# Editing a minibinder against a Polaromonas DUF1697 protein

The starting design is a 93-residue helical minibinder that rests its second and third helices against a mostly helical face of its target, a DUF1697 domain-containing protein from an unclassified Polaromonas. All structures and binding outcomes here come from computer prediction, and none is measured.

Target sequence: MKHAVFFRNLNLGRANCPDKAQLEAAFLAAGADTAASFLTNGTLVFSVRSNTAARKVLALACRLLQAECGLKEPAYVRQVDYLVGLVASHPFKSVAPGSVYACCVSFLPAKYAEPPAWPRASARGDVEILGVNGTEVFSVSRQIAKSPGSPNAFLEKLLGSPVTTRNWNTVVRLVGKHDAP

Starting design: SEERSRKALRRLRKKLREIRESVDEGKEDDETIFKKLFKLYREIREFFKKFGVKEEARELAQEVRKLIREIFIRSFGDSGEDRRRSFDDDDDD

Predicted starting complex, target first:
């Protein structure tokens, strides 16, 4: 079974970040059957025999990377098959091409303090929440002034928990590359 | 060559024995042990690149992975030997 990993705030080769070889080796050492980086932003696909093993592999890989290079950022794991379903749901169907800076998905921890009501947008209007799906938030980023809104910063402040965010095109491309058995 | 690969395998196995002795003696903290085990695992992967995947080296890699898991379990505090042997919960995240 293939699993995608999304590290928060990680760029390969940066200080306290692994390089590609270290990242892939950590998942293999932690028990993955295969491991392959996707882009340089801490997105990786690994395979294990069971879903139960995937979270243990992630936790152990993170511990190895912390020991080796000082990586302290959390990461979030989803089954590739689950992400196929998200892509097929067309969560950004209502967003006209070119109308926003980016369509984004944010991955939340399995347990977080859910607000009593989700705001539709940030105070500046540079982030808009389109939908919440348990542990994923679909948002758009708009450029109101010189900088685009940051869905990640907005959600972390709202929830009081670390999250990580990807451009939706990253997820679409990952699914397209890794959907085959 | 066969002789170079055998020499390399002996060195890798010696390193694993030294790490196991350090674990048994309890002189090093778990982070230091993780660093040593992960470094050894990466050296075994370099062995695969240089000499191909040989059965003894593959077995050594599995021994390293098993020891990494054992240290990981104890590094989250109590191993929970009786509780962790239970079949009711296999994820802690």

On binder helix 2, F34, F38 and Y41 cover a largely nonpolar target patch that includes A25, A26, L28, A29, L60 and L64, while binder R42 pairs with target E68. From helix 3, I68 and F72 lie against target L60, and binder R65 hydrogen bonds to the target backbone at L28, G31 and A32.

## K39R

Q: Binder K39, on helix 2, has no lasting contact with the target. What does arginine do here?

A: Predicted binding is stronger, and this mutant becomes the best design so far. R39 lies against target E68 and forms a salt bridge with it, while binder R42 gains contact with target A25. Arginine's longer reach and broad charged tip probably engage the glutamate more readily than lysine does.

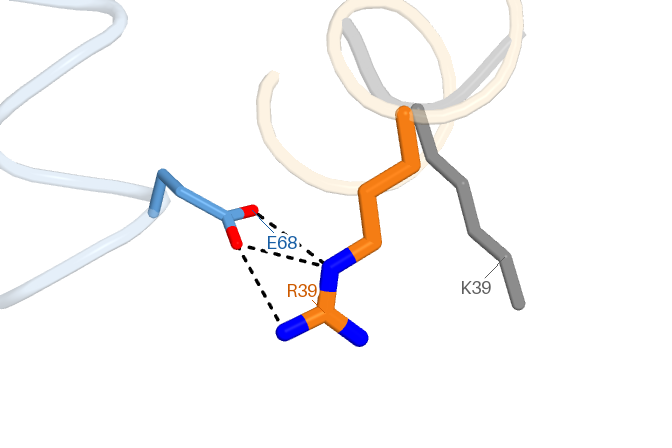
K39R beside target E68, with the old side chain gray, the new one orange and target residues blue. The close-ups each come from a single predicted structure, whose polar contacts are dashed; a bond that most other predictions lack is treated as absent in the text.

## E2A

Q: Binder E2, at the start of helix 1, makes no regular target contact. Does trimming it to alanine matter?

A: Predicted affinity is about the same, so the edit is not kept. Alanine also stays clear of the target, which likely explains why losing the charge matters little.

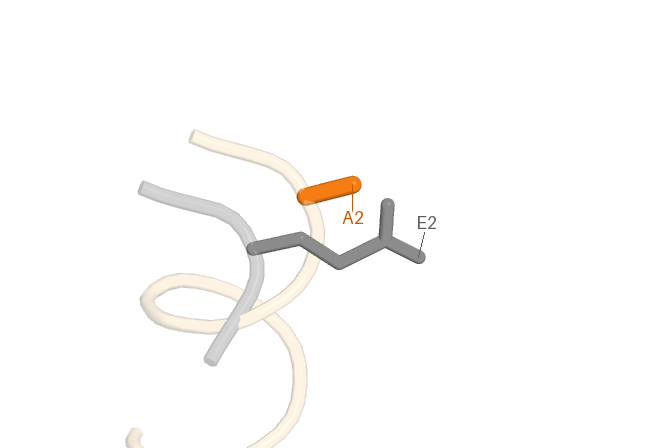
E2A, with no target residue near enough to draw.

## F87L

Q: Binder F87, on helix 4, touches target K56. How does the smaller leucine fare?

A: The mutant is about as likely to bind, by the model, and F87 stays. Leucine loses the K56 contact, suggesting that this contact contributes little.

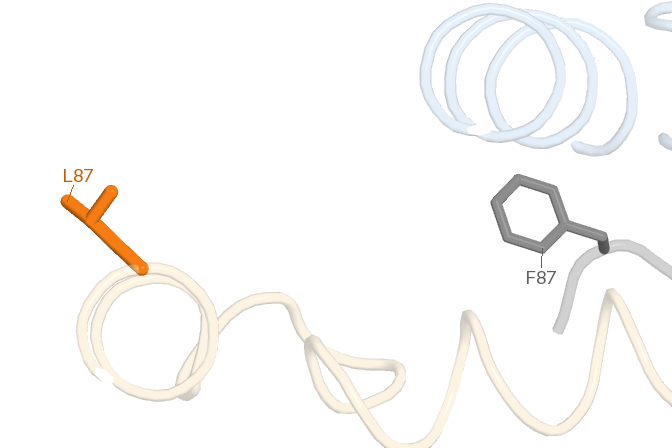
F87L, with the old binder overlaid on the new pose and no target residue near enough to draw.

## R84K

Q: Binder R84, also on helix 4, has no persistent partner on the target. What follows from swapping it for lysine?

A: Predicted binding holds level, and the edit is set aside. Lysine keeps the positive charge and finds no partner either.

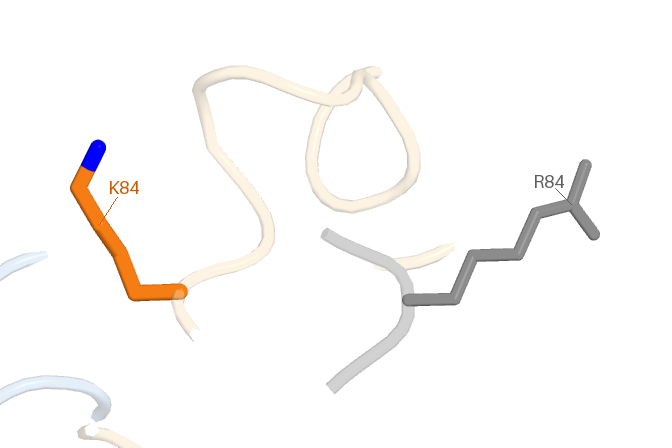
R84K, with the old binder overlaid on the new pose and no target residue within drawing range.

## F87W

Q: What happens if tryptophan replaces binder F87, which rests against target K56?

A: Predicted affinity hardly moves, so phenylalanine remains. The larger ring keeps K56 and also reaches target L60. Since neither shrinking nor enlarging this side chain matters much, the position appears peripheral.

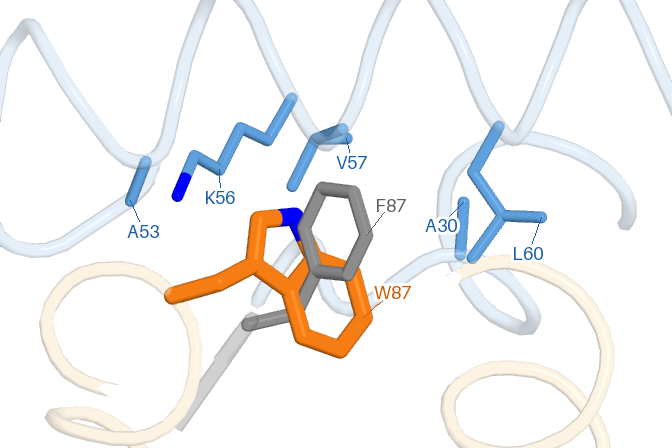
F87W near target A53, K56, V57 and L60.

## F38Y

Q: Binder F38 sits mid-interface against target Q22, A25, A26, A29, L64 and E68. What is the effect of adding a hydroxyl to make tyrosine?

A: The edit is predicted to diminish binding sharply and is dropped. Y38 hydrogen bonds to the backbone of target Q22, but it loses A29 and the binder shifts its pose. This mostly nonpolar site probably cannot accommodate the hydroxyl without disturbing the fit.

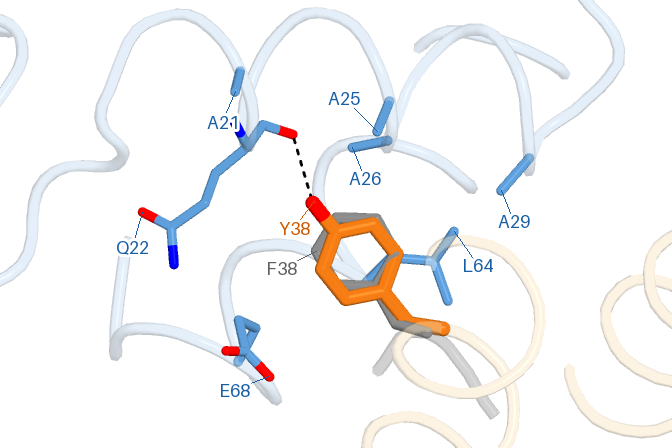
F38Y among target Q22, A25, A26, A29, L64 and E68.

## Y41I

Q: Binder Y41, on helix 2, covers target L28 and A29. How does isoleucine compare?

A: This mutant is far less likely to bind, by the model, so Y41 stays. No reliable binding arrangement emerges, leaving no new contacts to interpret. A short, branched side chain may be unable to cover the surface that the flat ring spans.

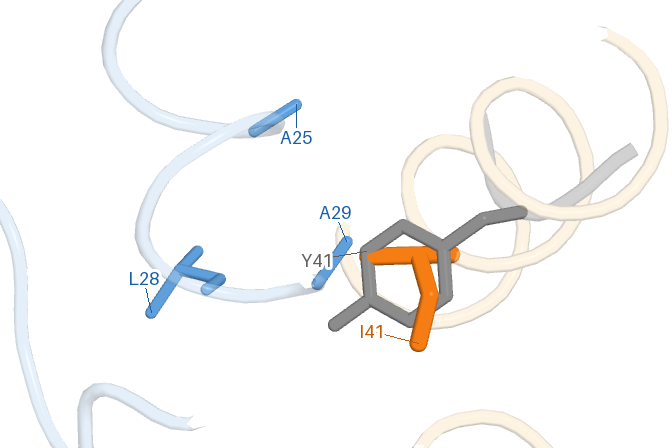
Y41I near target A25, L28 and A29.

## R85Q

Q: Binder R85, on helix 4, does not consistently touch the target. What does neutral glutamine change?

A: Predicted binding is essentially unchanged, and the edit is not carried forward. Glutamine makes no lasting contact either, so the charge here seems unimportant to the interface.

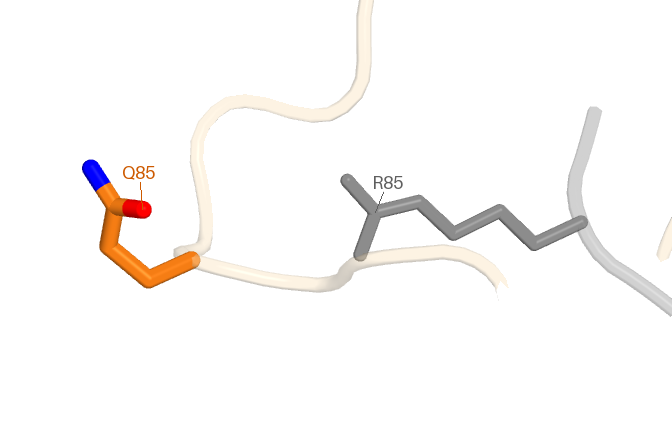
R85Q, with the old binder overlaid on the new pose and no target residue close enough to show.

## F38M

Q: Binder F38 lies between target Q22, A25, A26 and A29 on one side and L64 and E68 on the other. What does methionine do in its place?

A: Predicted affinity stays about level, and F38 is retained. M38 keeps these contacts except Q22, probably because a flexible nonpolar chain can mold itself to the site. Elsewhere, binder F34 gains target A67 and the backbone of binder F87 hydrogen bonds to target K56, while binder R39 loses its contact and salt bridge with E68. These changes may offset each other.

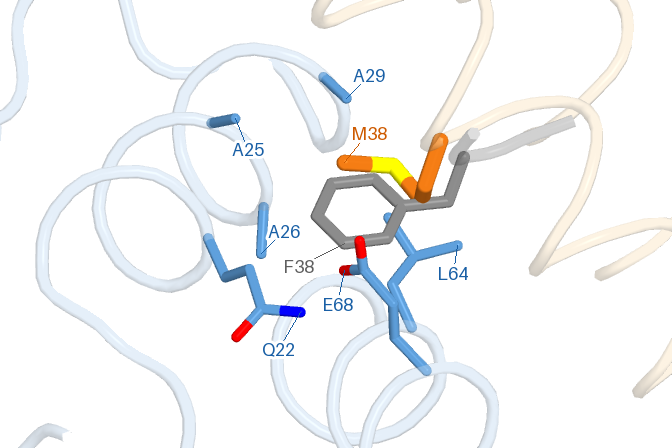
F38M among target Q22, A25, A26, A29, L64 and E68.

## E31D

Q: Binder E31, on helix 2, leans against target A67. What comes of shortening it to aspartate?

A: The edit is predicted to boost binding, and it joins K39R in the best design so far. D31 gives up A67 and forms a salt bridge with target R63. The charge is the same, so the gain likely comes from placing the carboxylate where it meets a positive partner.

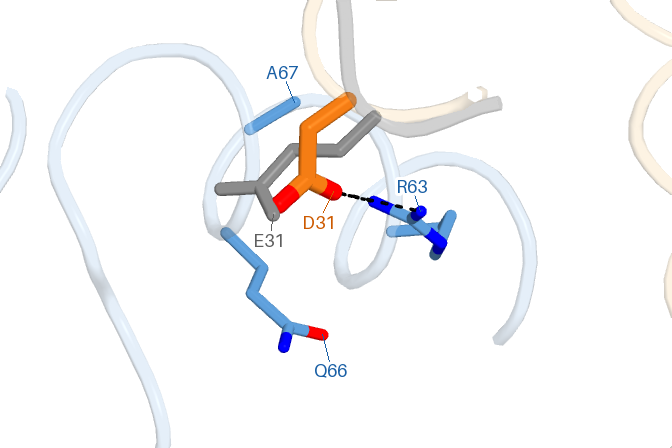
E31D near target R63, Q66 and A67.

## F34E

Q: In the best design so far, binder F34 lies against target R63 and L64. How does glutamate fare there?

A: Predicted affinity decreases steeply, and the edit is discarded. The model cannot place the binder with confidence. Although target R63 offers an opposite charge, losing the ring and bringing a carboxylate against L64 probably costs more than any pairing could repay.

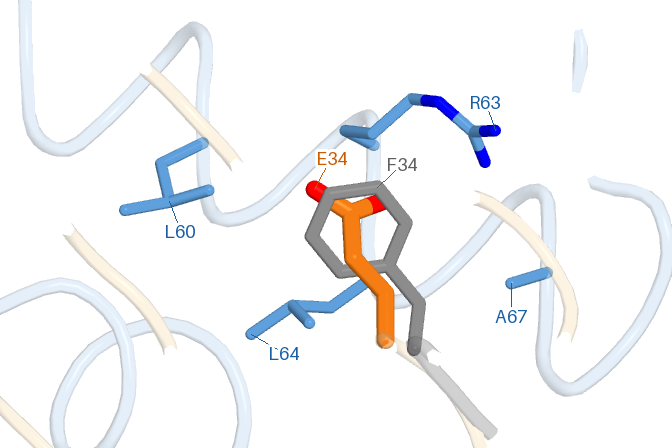
F34E overlaid on the earlier design's pose, near target L60, R63, L64 and A67.

## R65F

Q: Binder R65, on helix 3, now hydrogen bonds to the backbone of target L28 and G31 and touches A29. What does phenylalanine do here?

A: Predicted binding is much weaker, so R65 remains. The complex has no dependable pose from which to read contacts. A rigid, nonpolar ring may fit poorly against the exposed backbone where the target helix runs into a loop.

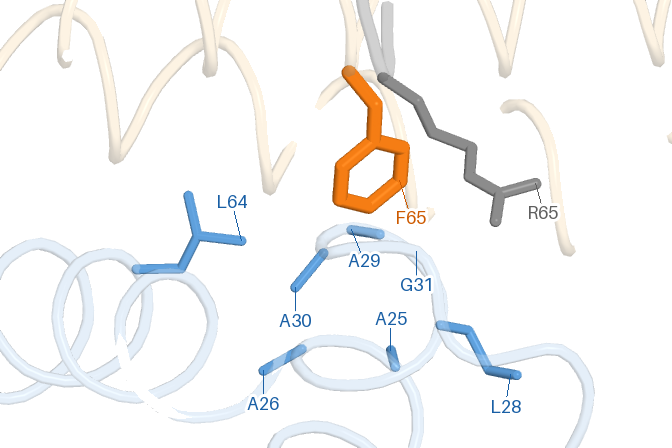
R65F overlaid on the earlier design's pose, near target L28, A29, A30 and G31.

## R42Q

Q: Binder R42, on helix 2, now rests against target Q22 and A25. What is the effect of glutamine?

A: By the model, the mutant is about equally likely to bind, and it is not adopted. Q42 only grazes target Q22, A25 and E68, while binder R45 picks up contact with A25 and may compensate. A positive charge at position 42 seems dispensable in this design.

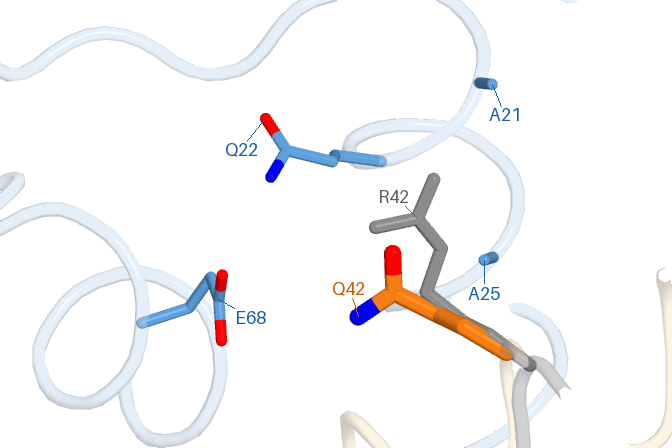
R42Q near target A21, Q22, A25 and E68.

## R42H

Q: What if histidine replaces binder R42 and its contacts with target Q22 and A25?

A: Predicted affinity decreases, so arginine stays. H42 holds no lasting target contact. Its short, stiff side chain may be less able to follow the target surface than flexible arginine or glutamine.

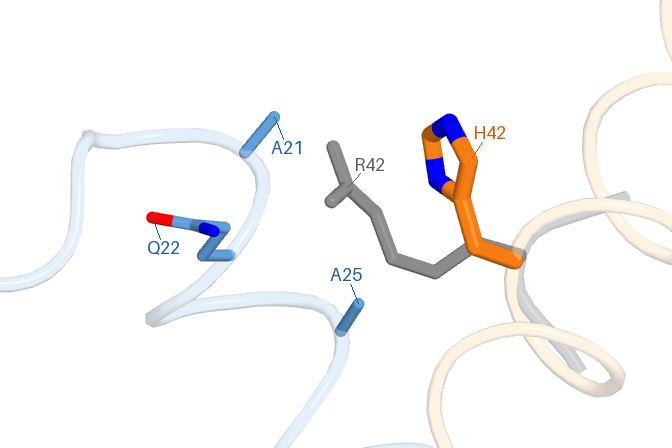
R42H near target A21, Q22 and A25.

## R65K

Q: Binder R65 touches target A29 and bonds to the backbone at L28 and G31. How does lysine compare?

A: Predicted binding is little changed, and the edit is not kept. K65 retains A29 but loses the hydrogen bonds. Those bonds therefore seem optional, and the loss with phenylalanine more likely reflects its shape or lack of charge.

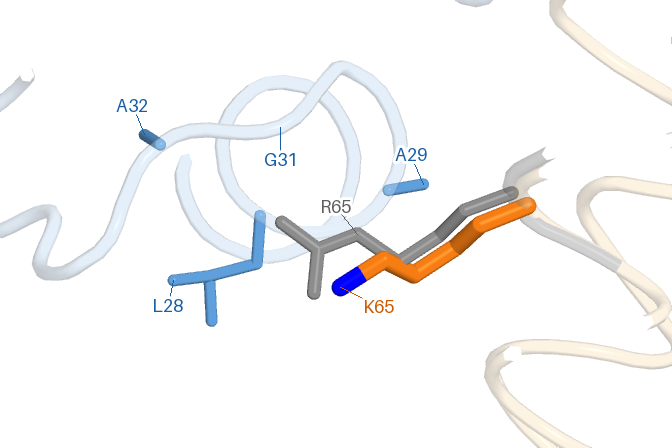
R65K near target L28, A29, G31 and A32.

## F38Y with E31D present

Q: Binder F38 still contacts target Q22, A25, A26, A29, L64 and E68. What does tyrosine do now that the design carries both K39R and E31D?

A: The mutant is less likely to bind, by the model, though the drop is smaller than before, and F38 stays. Y38 again hydrogen bonds to the Q22 backbone and loses A29. The repeat suggests that this bond does not make up for a poorer nonpolar fit.

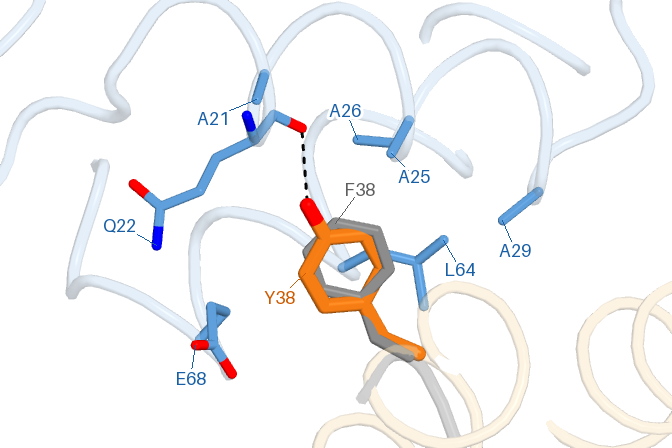
F38Y in the design carrying E31D, among target Q22, A25, A26, A29, L64 and E68.

## The final design

The best design overall carries K39R and E31D. Its predicted binding is much stronger than that of the starting design, and its interface is modelled with confidence.

Final sequence: SEERSRKALRRLRKKLREIRESVDEGKEDDDTIFKKLFRLYREIREFFKKFGVKEEARELAQEVRKLIREIFIRSFGDSGEDRRRSFDDDDDD

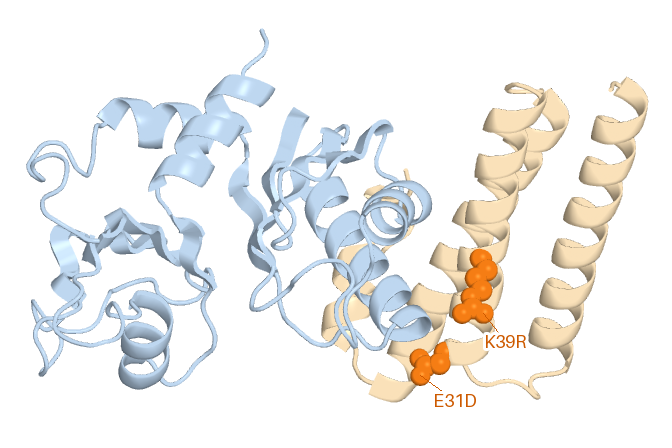
The whole final complex, with the target pale blue, the binder pale orange and the side chains from E31D and K39R as orange spheres.

## What this target wants

The predictions favor a nonpolar center flanked by well-placed charges. In the center, they favor phenylalanine at binder position 34 against target R63 and L64, phenylalanine or methionine at 38 against A25, A26, A29 and L64, and tyrosine at 41 over L28 and A29. Binder I68 and F72 extend this surface across target L60, though neither is tested by an edit.

At the rim, the model prefers aspartate at binder position 31 for target R63 and arginine at 39 for target E68. Long, flexible, polar side chains suit positions 42 (arginine or glutamine) and 65 (arginine or lysine). The edits tried at 2, 84, 85 and 87 make little predicted difference.

The predictions argue against a negative charge at binder position 34, tyrosine's hydroxyl at 38, isoleucine in place of the ring at 41, histidine at 42 and phenylalanine at 65.